Mutating a minibinder against ribosomal protein uL18

The target is bacterial uL18, a protein of the large ribosomal subunit. Its binding site centres on beta strands that expose aromatic and aliphatic side chains, bordered by loops and helices rich in lysine and arginine.

Target sequence: MGLYKKVNRNEKRLIRHKRIRKKVFGTAERPRLCVYKSLKYIYAQIIDDEKGHTLVAASSLEPEIKSRLTSTKSIEAAQYIGRVIAERAKEKGITKVVFDRGGYPYHGRVKALADAAREAGLEF

Starting minibinder, 92 residues: EPSIFEKMYEDDSEEFVERLLNVFKEAGLTEDIADITLAIIYHMVPPEQSRAGEMRVPVNTRVYSRLFGGDEKAKKFIEVLRKYGFKVEVYQ

Structure prediction before any mutation:
Amino acid sequence: MGLYKKVNRNEKRLIRHKRIRKKVFGTAERPRLCVYKSLKYIYAQIIDDEKGHTLVAASSLEPEIKSRLTSTKSIEAAQYIGRVIAERAKEKGITKVVFDRGGYPYHGRVKALADAAREAGLEF
Amino acid sequence: EPSIFEKMYEDDSEEFVERLLNVFKEAGLTEDIADITLAIIYHMVPPEQSRAGEMRVPVNTRVYSRLFGGDEKAKKFIEVLRKYGFKVEVYQ
Repeated sequence: MGLYKKVNRNEKRLIRHKRIRKKVFGTAERPRLCVYKSLKYIYAQIIDDEKGHTLVAASSLEPEIKSRLTSTKSIEAAQYIGRVIAERAKEKGITKVVFDRGGYPYHGRVKALADAAREAGLEF
Repeated sequence: EPSIFEKMYEDDSEEFVERLLNVFKEAGLTEDIADITLAIIYHMVPPEQSRAGEMRVPVNTRVYSRLFGGDEKAKKFIEVLRKYGFKVEVYQ
């Protein structure tokens, strides 16, 4: 059956993400900003791929962030997470990243997060 | 629709997913927190490395403390991970 018995939406995203990861690799000097969207939440993390370490992260699941949002998965939530991840990155001395869209199309919430992170001072 | 766990590991080791599900249950994590936690782990530890590397999980304690709403909850998650055989590497 070729390589797969069944393909679903999340599996297609993961295949795309595996291809992206061949080209996107984060280091301590320029770590990887990665995006994930669940059914209810938006998540961003900045990763040093050499060590396999998350340096900073932000999610609309966090109680302090969740309490400030009317929706945890909206465009507005994505913008807020973009600002928060950029602020936390700056606190750790991180200003340059490589962007990893996580196998998602670059529009909507993913784009909103990226745009907000750039506006808040991350270079990518 | 299948659970997020089934979606993420549909073609991967059932043992890895089953162990994580038991961790989430014992740690008292809601489905929403488990979903995000699994996503973090999946983006950090490739499935091939996880199988070969004794179920290794690097955990940024500051990140998980923020996600779970406190240091004590993050400590409990780490404790339960270790109980279920994960090699937990903590850092900040």

All structures and outcomes here are a computational model's expectations, not measurements, and real binding may differ.

At the start, the binder's third helix lies across the target's strands, while its own two strands and fifth helix meet the region from target His53 to Glu62. Each mutant is compared with the parent sequence, the best design up to that point. Mutations always refer to the binder.

Q: What does N60L/R66W/G69W do?

A: It scores far below the parent sequence. The model cannot place this mutant reliably, so its contacts are unknown. Previously, binder Asn60 hydrogen-bonds to the backbone of target Thr54, Arg66 lies against target Glu62 and Arg88, and Gly69 grazes target Pro63. Leucine cannot make that side-chain bond and two tryptophans add considerable bulk, but their effects cannot be separated.

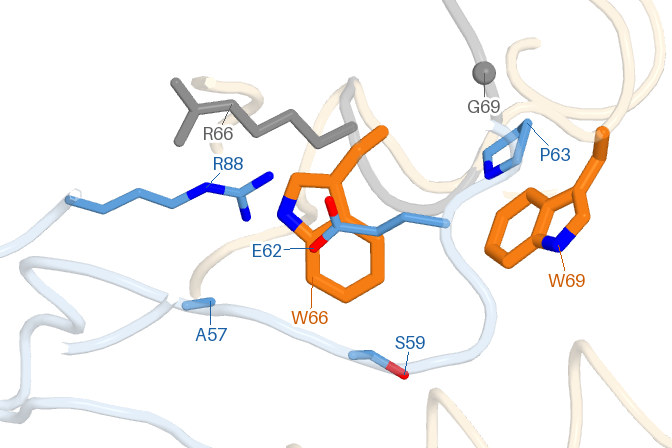
R66W/G69W near target Glu62, Pro63 and Arg88, with old side chains gray, new ones orange and target residues blue. Here and below, any dashes link polar atoms that lie close in one sampled model; some don't hold up in repeat predictions, and the text doesn't count them.

Q: How does M44V, in the third helix, fare?

A: It is predicted to boost binding greatly and is carried forward. Like methionine, valine contacts target Ile47, Gly52 and Thr54, but the binder shifts. Its Asp12 gains a salt bridge to target Arg19, its Tyr42 moves from target Leu14 to Arg19, and its His43 reaches target Ile47. The shorter side chain probably lets the helix seat better.

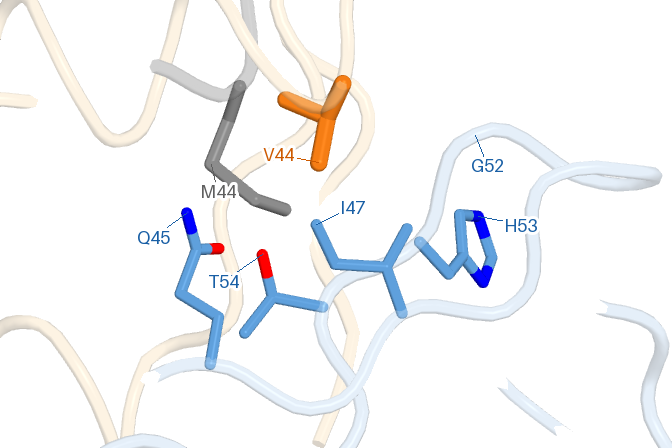
M44V beside target Ile47, Gly52 and Thr54.

Q: What follows from I36W, in the same helix?

A: The modelled interface deteriorates. Isoleucine rests against target Tyr36 and Tyr43, whereas tryptophan meets Tyr43, Gln45 and Ala57. The binder moves and, despite some new contacts, its Ile33 leaves target Leu61 and its Asp35 loses a hydrogen bond to target Tyr36. The large ring may displace the helix.

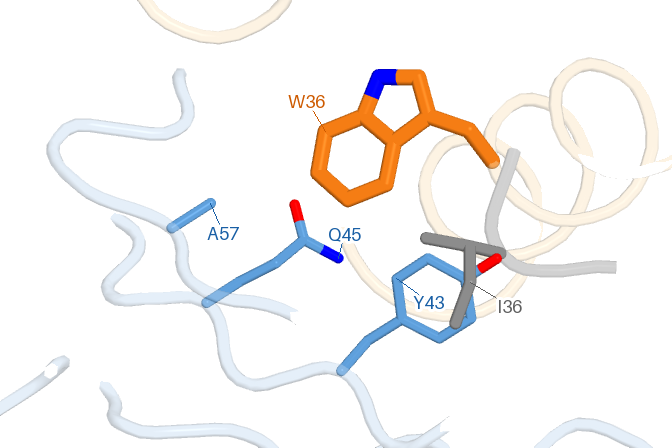
I36W with target Tyr43, Gln45 and Ala57, the old binder overlaid on the new pose.

Q: And E31W, earlier in that helix?

A: This mutation is predicted to be very damaging. Glutamate only brushes target Asn10, while tryptophan contacts target Leu39, and binder His43 loses its hydrogen bond to target Arg32. A bulky group here may disturb the helix farther along, though the contacts change little for so large an effect.

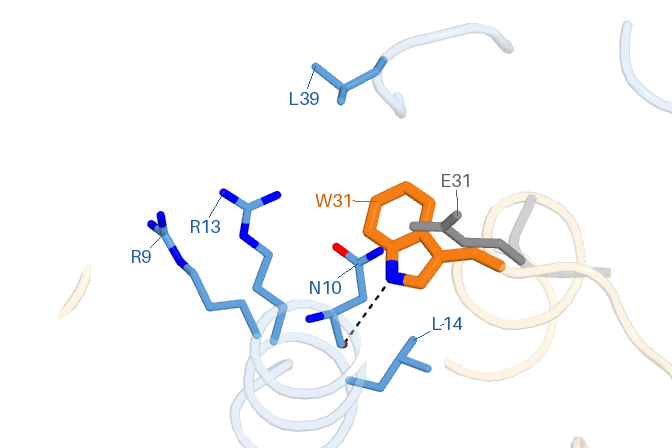
E31W among target Asn10, Arg13, Leu14 and Leu39.

Q: What is the effect of R56Y, in the first strand?

A: The mutant is less likely to bind, by the model. Arginine hydrogen-bonds to the backbone of target Lys51, whereas tyrosine finds no lasting partner and the binder shifts. A long, flexible donor may be better able to reach that backbone.

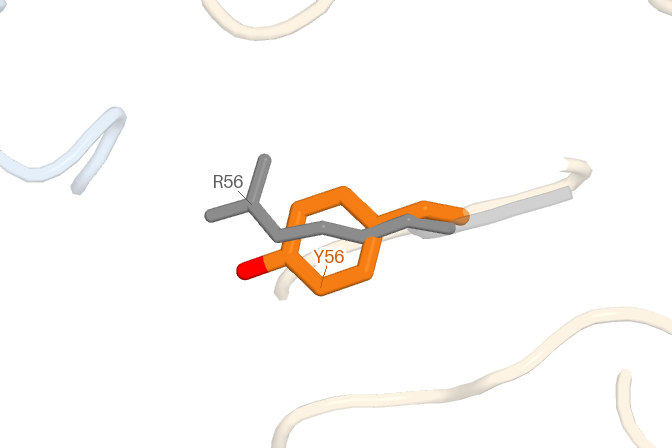
R56Y, the old binder overlaid on the new pose, with no target residue near enough to draw.

Q: How does nearby P58S compare?

A: It scores below the parent sequence. Both side chains merely skim target Gly52 and His53, but the binder repositions, gaining backbone hydrogen bonds to target Arg21 while losing links to Arg19 and Arg32. Proline's rigidity may help hold the binder's shape.

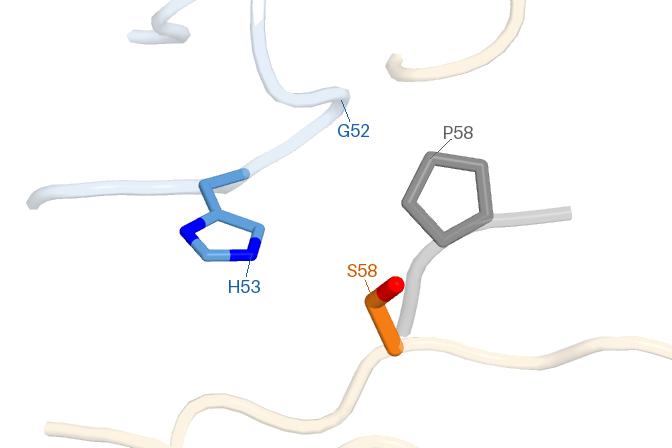
P58S beside target Gly52 and His53.

Q: What happens with K25F, in the second helix?

A: It is predicted to diminish binding. Lysine lies against target Tyr4, but phenylalanine keeps no stable contact. Binder Leu21 takes over at that tyrosine as the pose changes, and binder Ile36 loses target Tyr36. The cost plausibly comes from this wider rearrangement.

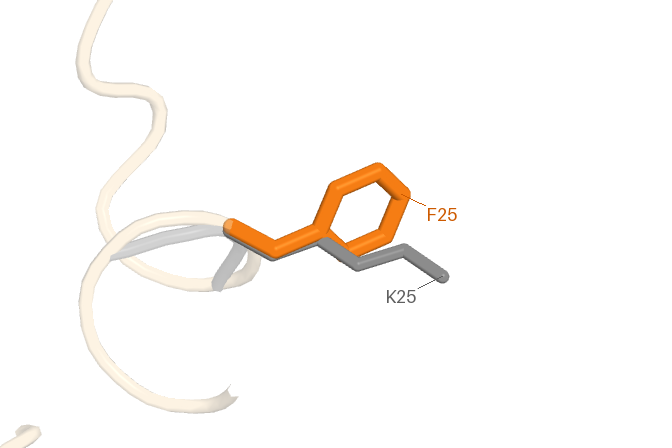
K25F, the old binder overlaid on the new pose, with no target residue in drawing range.

Q: What comes of E89K, a charge reversal in the second strand?

A: The change is predicted to be damaging. Glutamate both touches and hydrogen-bonds to target His53, which lysine hardly reaches. With no other contacts changing, the histidine appears to prefer a hydrogen-bond acceptor here.

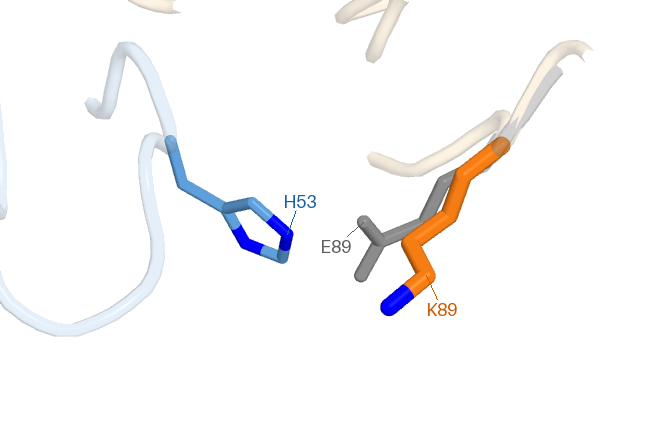
E89K next to target His53.

Q: How does the loop mutation D12Y fare?

A: The modelled interface improves, and the mutation joins M44V in the parent sequence. Aspartate's salt bridge to target Arg19 disappears, and tyrosine has no consistent partner. However, the binder shifts so that its Glu10 pairs with that arginine, its Lys7 lies alongside, and its Ile4 meets target Tyr36. The benefit seems indirect, arising from engagement of the first helix.

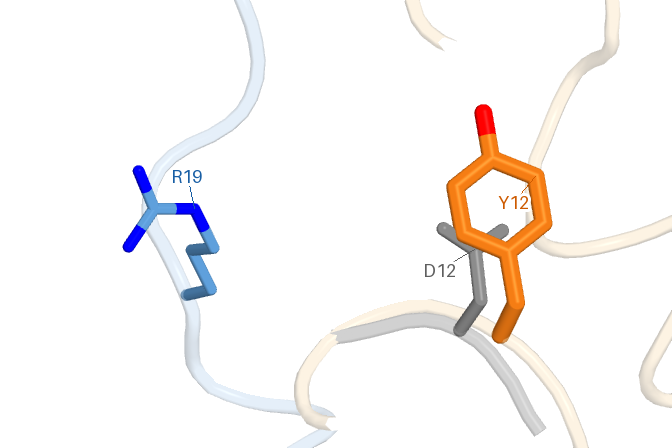
D12Y near target Arg19.

Q: What does E14P/H43G/R51P do?

A: This mutant scores below the parent sequence. Binder His43 contacts target Cys34 and Ile47 and bonds to Arg32 through both side chain and backbone, while glycine keeps only the backbone bond. Positions 14 and 51 have no regular target contact before or after. All three mutations can destabilize helices, and salt bridges to target Arg19 also vanish, so no single cause stands out.

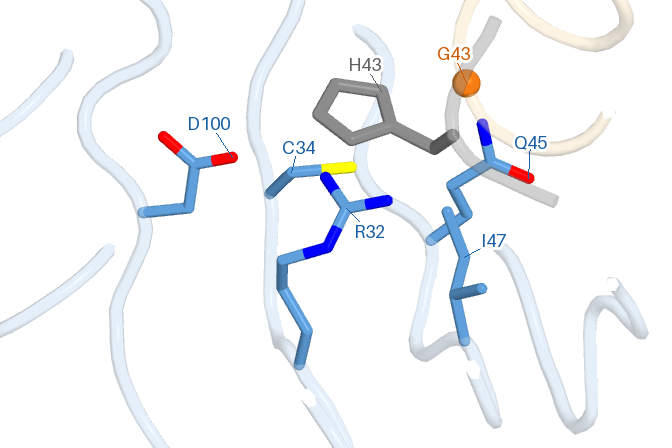
H43G with target Arg32, Cys34 and Ile47.

Q: What is the result of K7M/D35N/R56M?

A: Binding is predicted to diminish sharply. Binder position 7 moves from target Arg19 to His17, Asn35 preserves aspartate's hydrogen bond to target Tyr36, and Met56 gives up faint contacts with target Lys51 and His53. Binder Glu10, Asp11 and Tyr42 all lose polar links to target Arg19, which may explain the drop without identifying the mutation responsible.

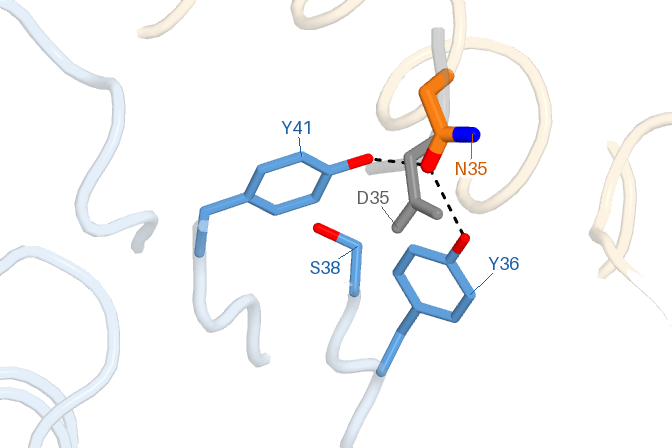
D35N near target Tyr36, Ser38 and Tyr41.

Q: How does I4M/E48A/N60E compare?

A: By the model, it is much less likely to bind. Binder position 4 still touches target Tyr36, and position 48 remains unengaged. Binder Glu60 gains a salt bridge to target Lys92 but lacks asparagine's hydrogen bonds to the backbone of target Thr54 and Leu55. Both mutants that replace this asparagine fare badly, suggesting that its amide matters, although neither isolates it.

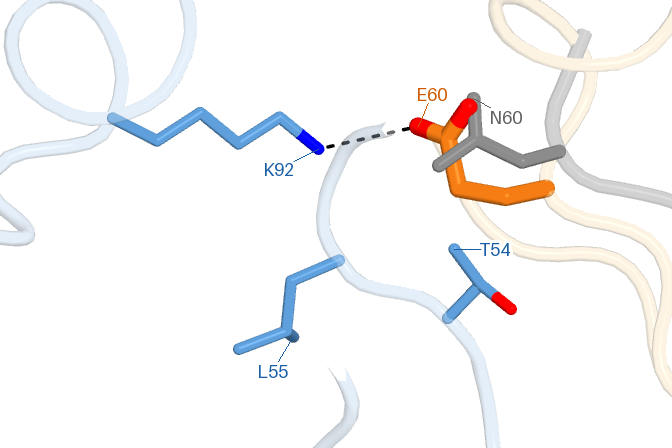
N60E with target Thr54, Leu55 and Lys92.

Q: What about D35N/I40M/R51N?

A: The combination is predicted to be tolerated, scoring about level, and is not kept. Binder position 35 switches its hydrogen bond from target Tyr36 to Tyr41, Met40 adds target Gln45 to isoleucine's contact with Tyr43, and position 51 stays free. Gains around target Tyr43 may offset binder His43's lost contacts with target Arg32 and Ile47.

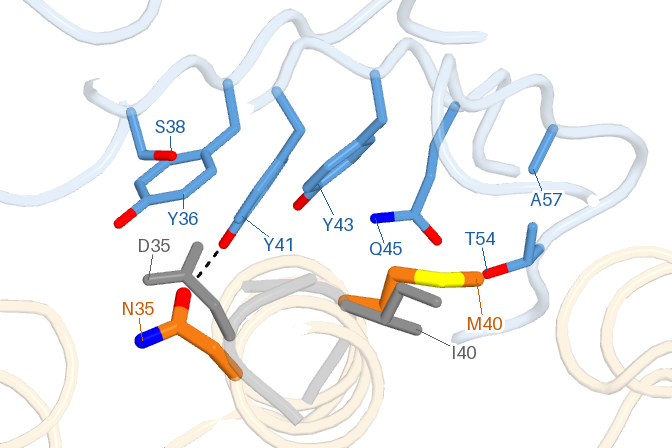
D35N/I40M among target Tyr36, Tyr41, Tyr43 and Gln45.

Q: What does F5L, in the first helix, change?

A: The modelled interface is about as good as before, and the parent sequence stands. Neither residue holds a contact with the target, so exchanging one hydrophobic side chain for another plausibly matters little.

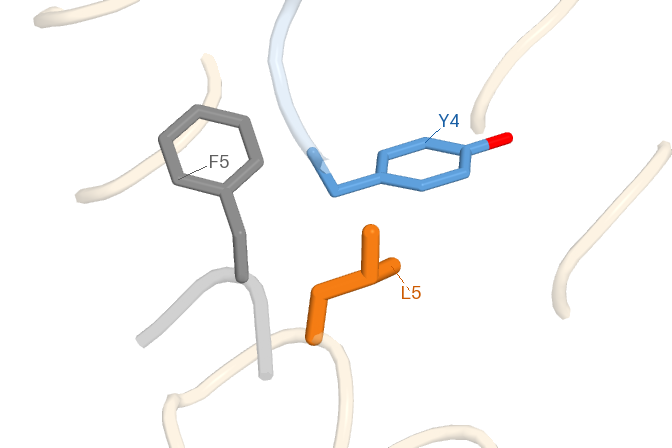
F5L near target Tyr4.

Q: How does A39E, in the third helix, fare?

A: It scores roughly level with the parent sequence and is not adopted. Glutamate lies against target Tyr36, as alanine does. Binder Ile4 and Asp35 lose that tyrosine, while binder Asp32 and Val44 gain contacts elsewhere, so the changes may cancel.

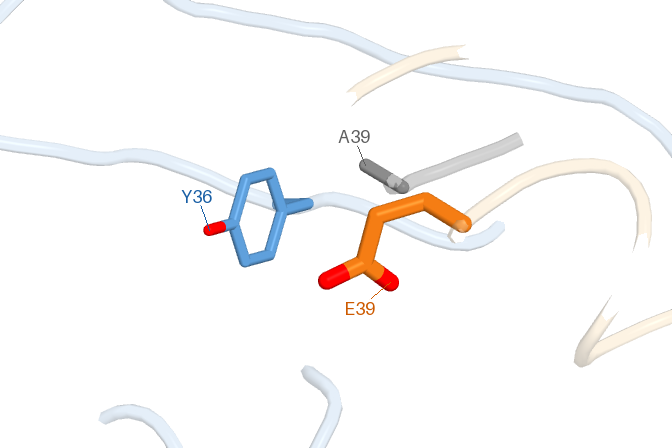
A39E beside target Tyr36.

Q: What follows from E48P, in the fourth helix?

A: It is predicted to diminish binding. Neither side chain engages the target steadily, yet binder Tyr42 loses its hydrogen bond to target Arg19. Proline lacks the backbone hydrogen that helices use, so local distortion is a possible cause.

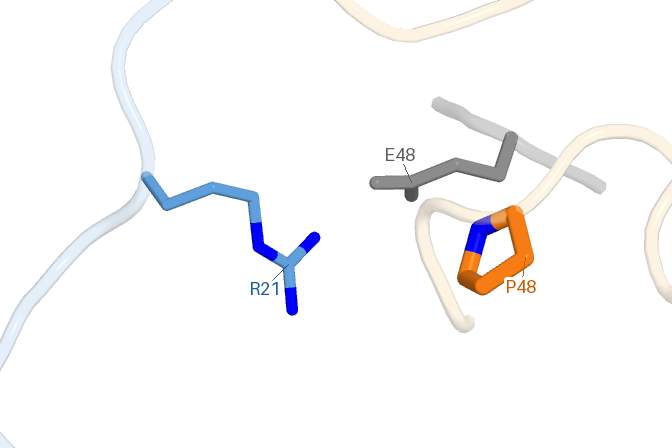
E48P near target Arg21.

Q: And I4V, in the first helix?

A: The mutant scores below the parent sequence. Valine retains the contact with target Tyr36, and binder Phe5 gains one with target Val7. Being a carbon shorter, valine may cover the ring less well, but the contacts alone do not explain the result.

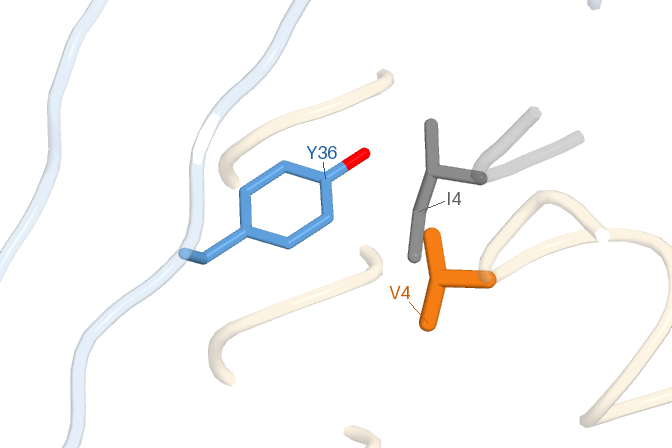
I4V beside target Tyr36.

Q: What happens with E31K/D32F/I33M, in the third helix?

A: The trio is predicted to be advantageous and is carried forward. Binder Phe32 trades aspartate's salt bridge with target Lys40 for packing against that lysine, still touching target Tyr41. Binder Met33 keeps isoleucine's contact with target Leu61, position 31 remains unpartnered, and binder Ile36 regains target Tyr36. An aromatic ring may suit the tyrosine and the lysine's hydrocarbon stem, but credit belongs to the set.

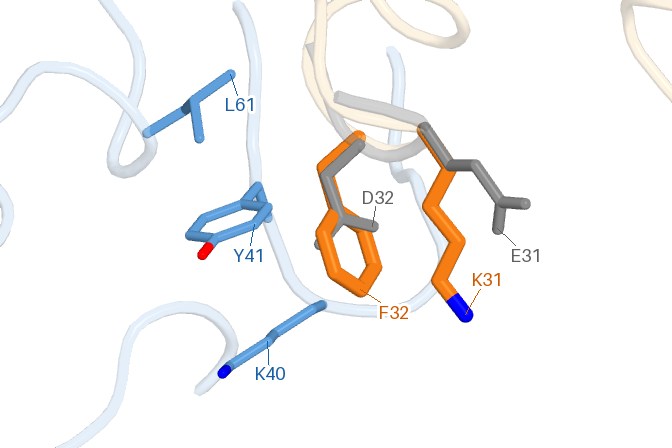
E31K/D32F with target Lys40, Tyr41 and Leu61.

Q: What is the effect of M33G/R62E/L67F?

A: The modelled interface deteriorates severely. Binder Gly33 loses methionine's contact with target Leu61. In the fifth helix, previously unengaged position 62 forms a salt bridge to target Lys92, while binder Gln92 loses its backbone bond to that lysine. Binder Phe67 presses against target Tyr43, Ala57, Ala58, Ser59 and Glu62, whereas leucine only grazes the surface. Glycine may loosen the third helix, or phenylalanine may crowd the site.

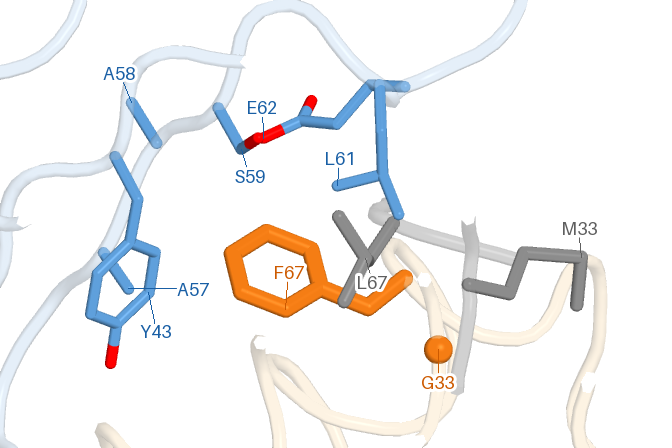
M33G/L67F among target Tyr43, Ala57, Ser59, Leu61 and Glu62.

The best design overall carries D12Y/E31K/D32F/I33M/M44V. It scores far above the start, and its interface is predicted with confidence.

Final sequence: EPSIFEKMYEDYSEEFVERLLNVFKEAGLTKFMADITLAIIYHVVPPEQSRAGEMRVPVNTRVYSRLFGGDEKAKKFIEVLRKYGFKVEVYQ

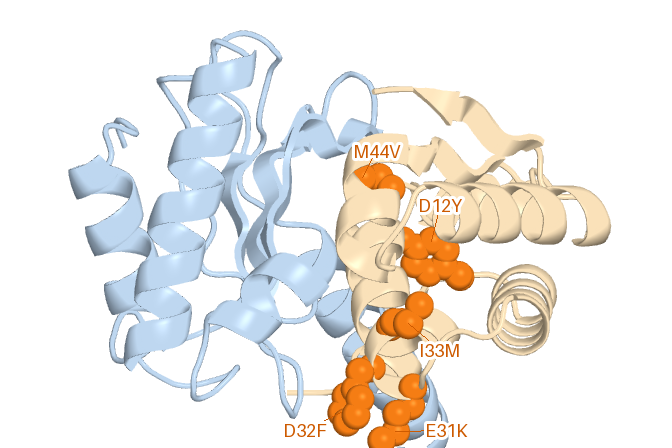
The final complex, with the target pale blue, the binder pale orange and side chains that differ from the start as orange spheres.

The predictions favor a largely hydrophobic third helix across the target's strands. Binder Phe32, Met33, Ile36, Ala39 and Ile40 cover target Tyr36, Lys40, Tyr41, Tyr43 and Leu61, with some latitude at binder positions 35, 39 and 40. Binder His43 combines packing with a hydrogen bond to target Arg32, and compact valine at position 44 gives the clearest single gain.

Around this core, the model favors hydrogen-bonding side chains: binder Asn60 and Tyr91 for the backbone at target Thr54, and binder Glu89 for target His53. It also prefers isoleucine to valine at binder position 4, and favors keeping Lys25, Arg56 and Pro58. It disfavors tryptophan at 31 or 36, lysine at 89 and proline at 48, and, on evidence from combined mutations only, glycine in the third helix and replacement of Asn60.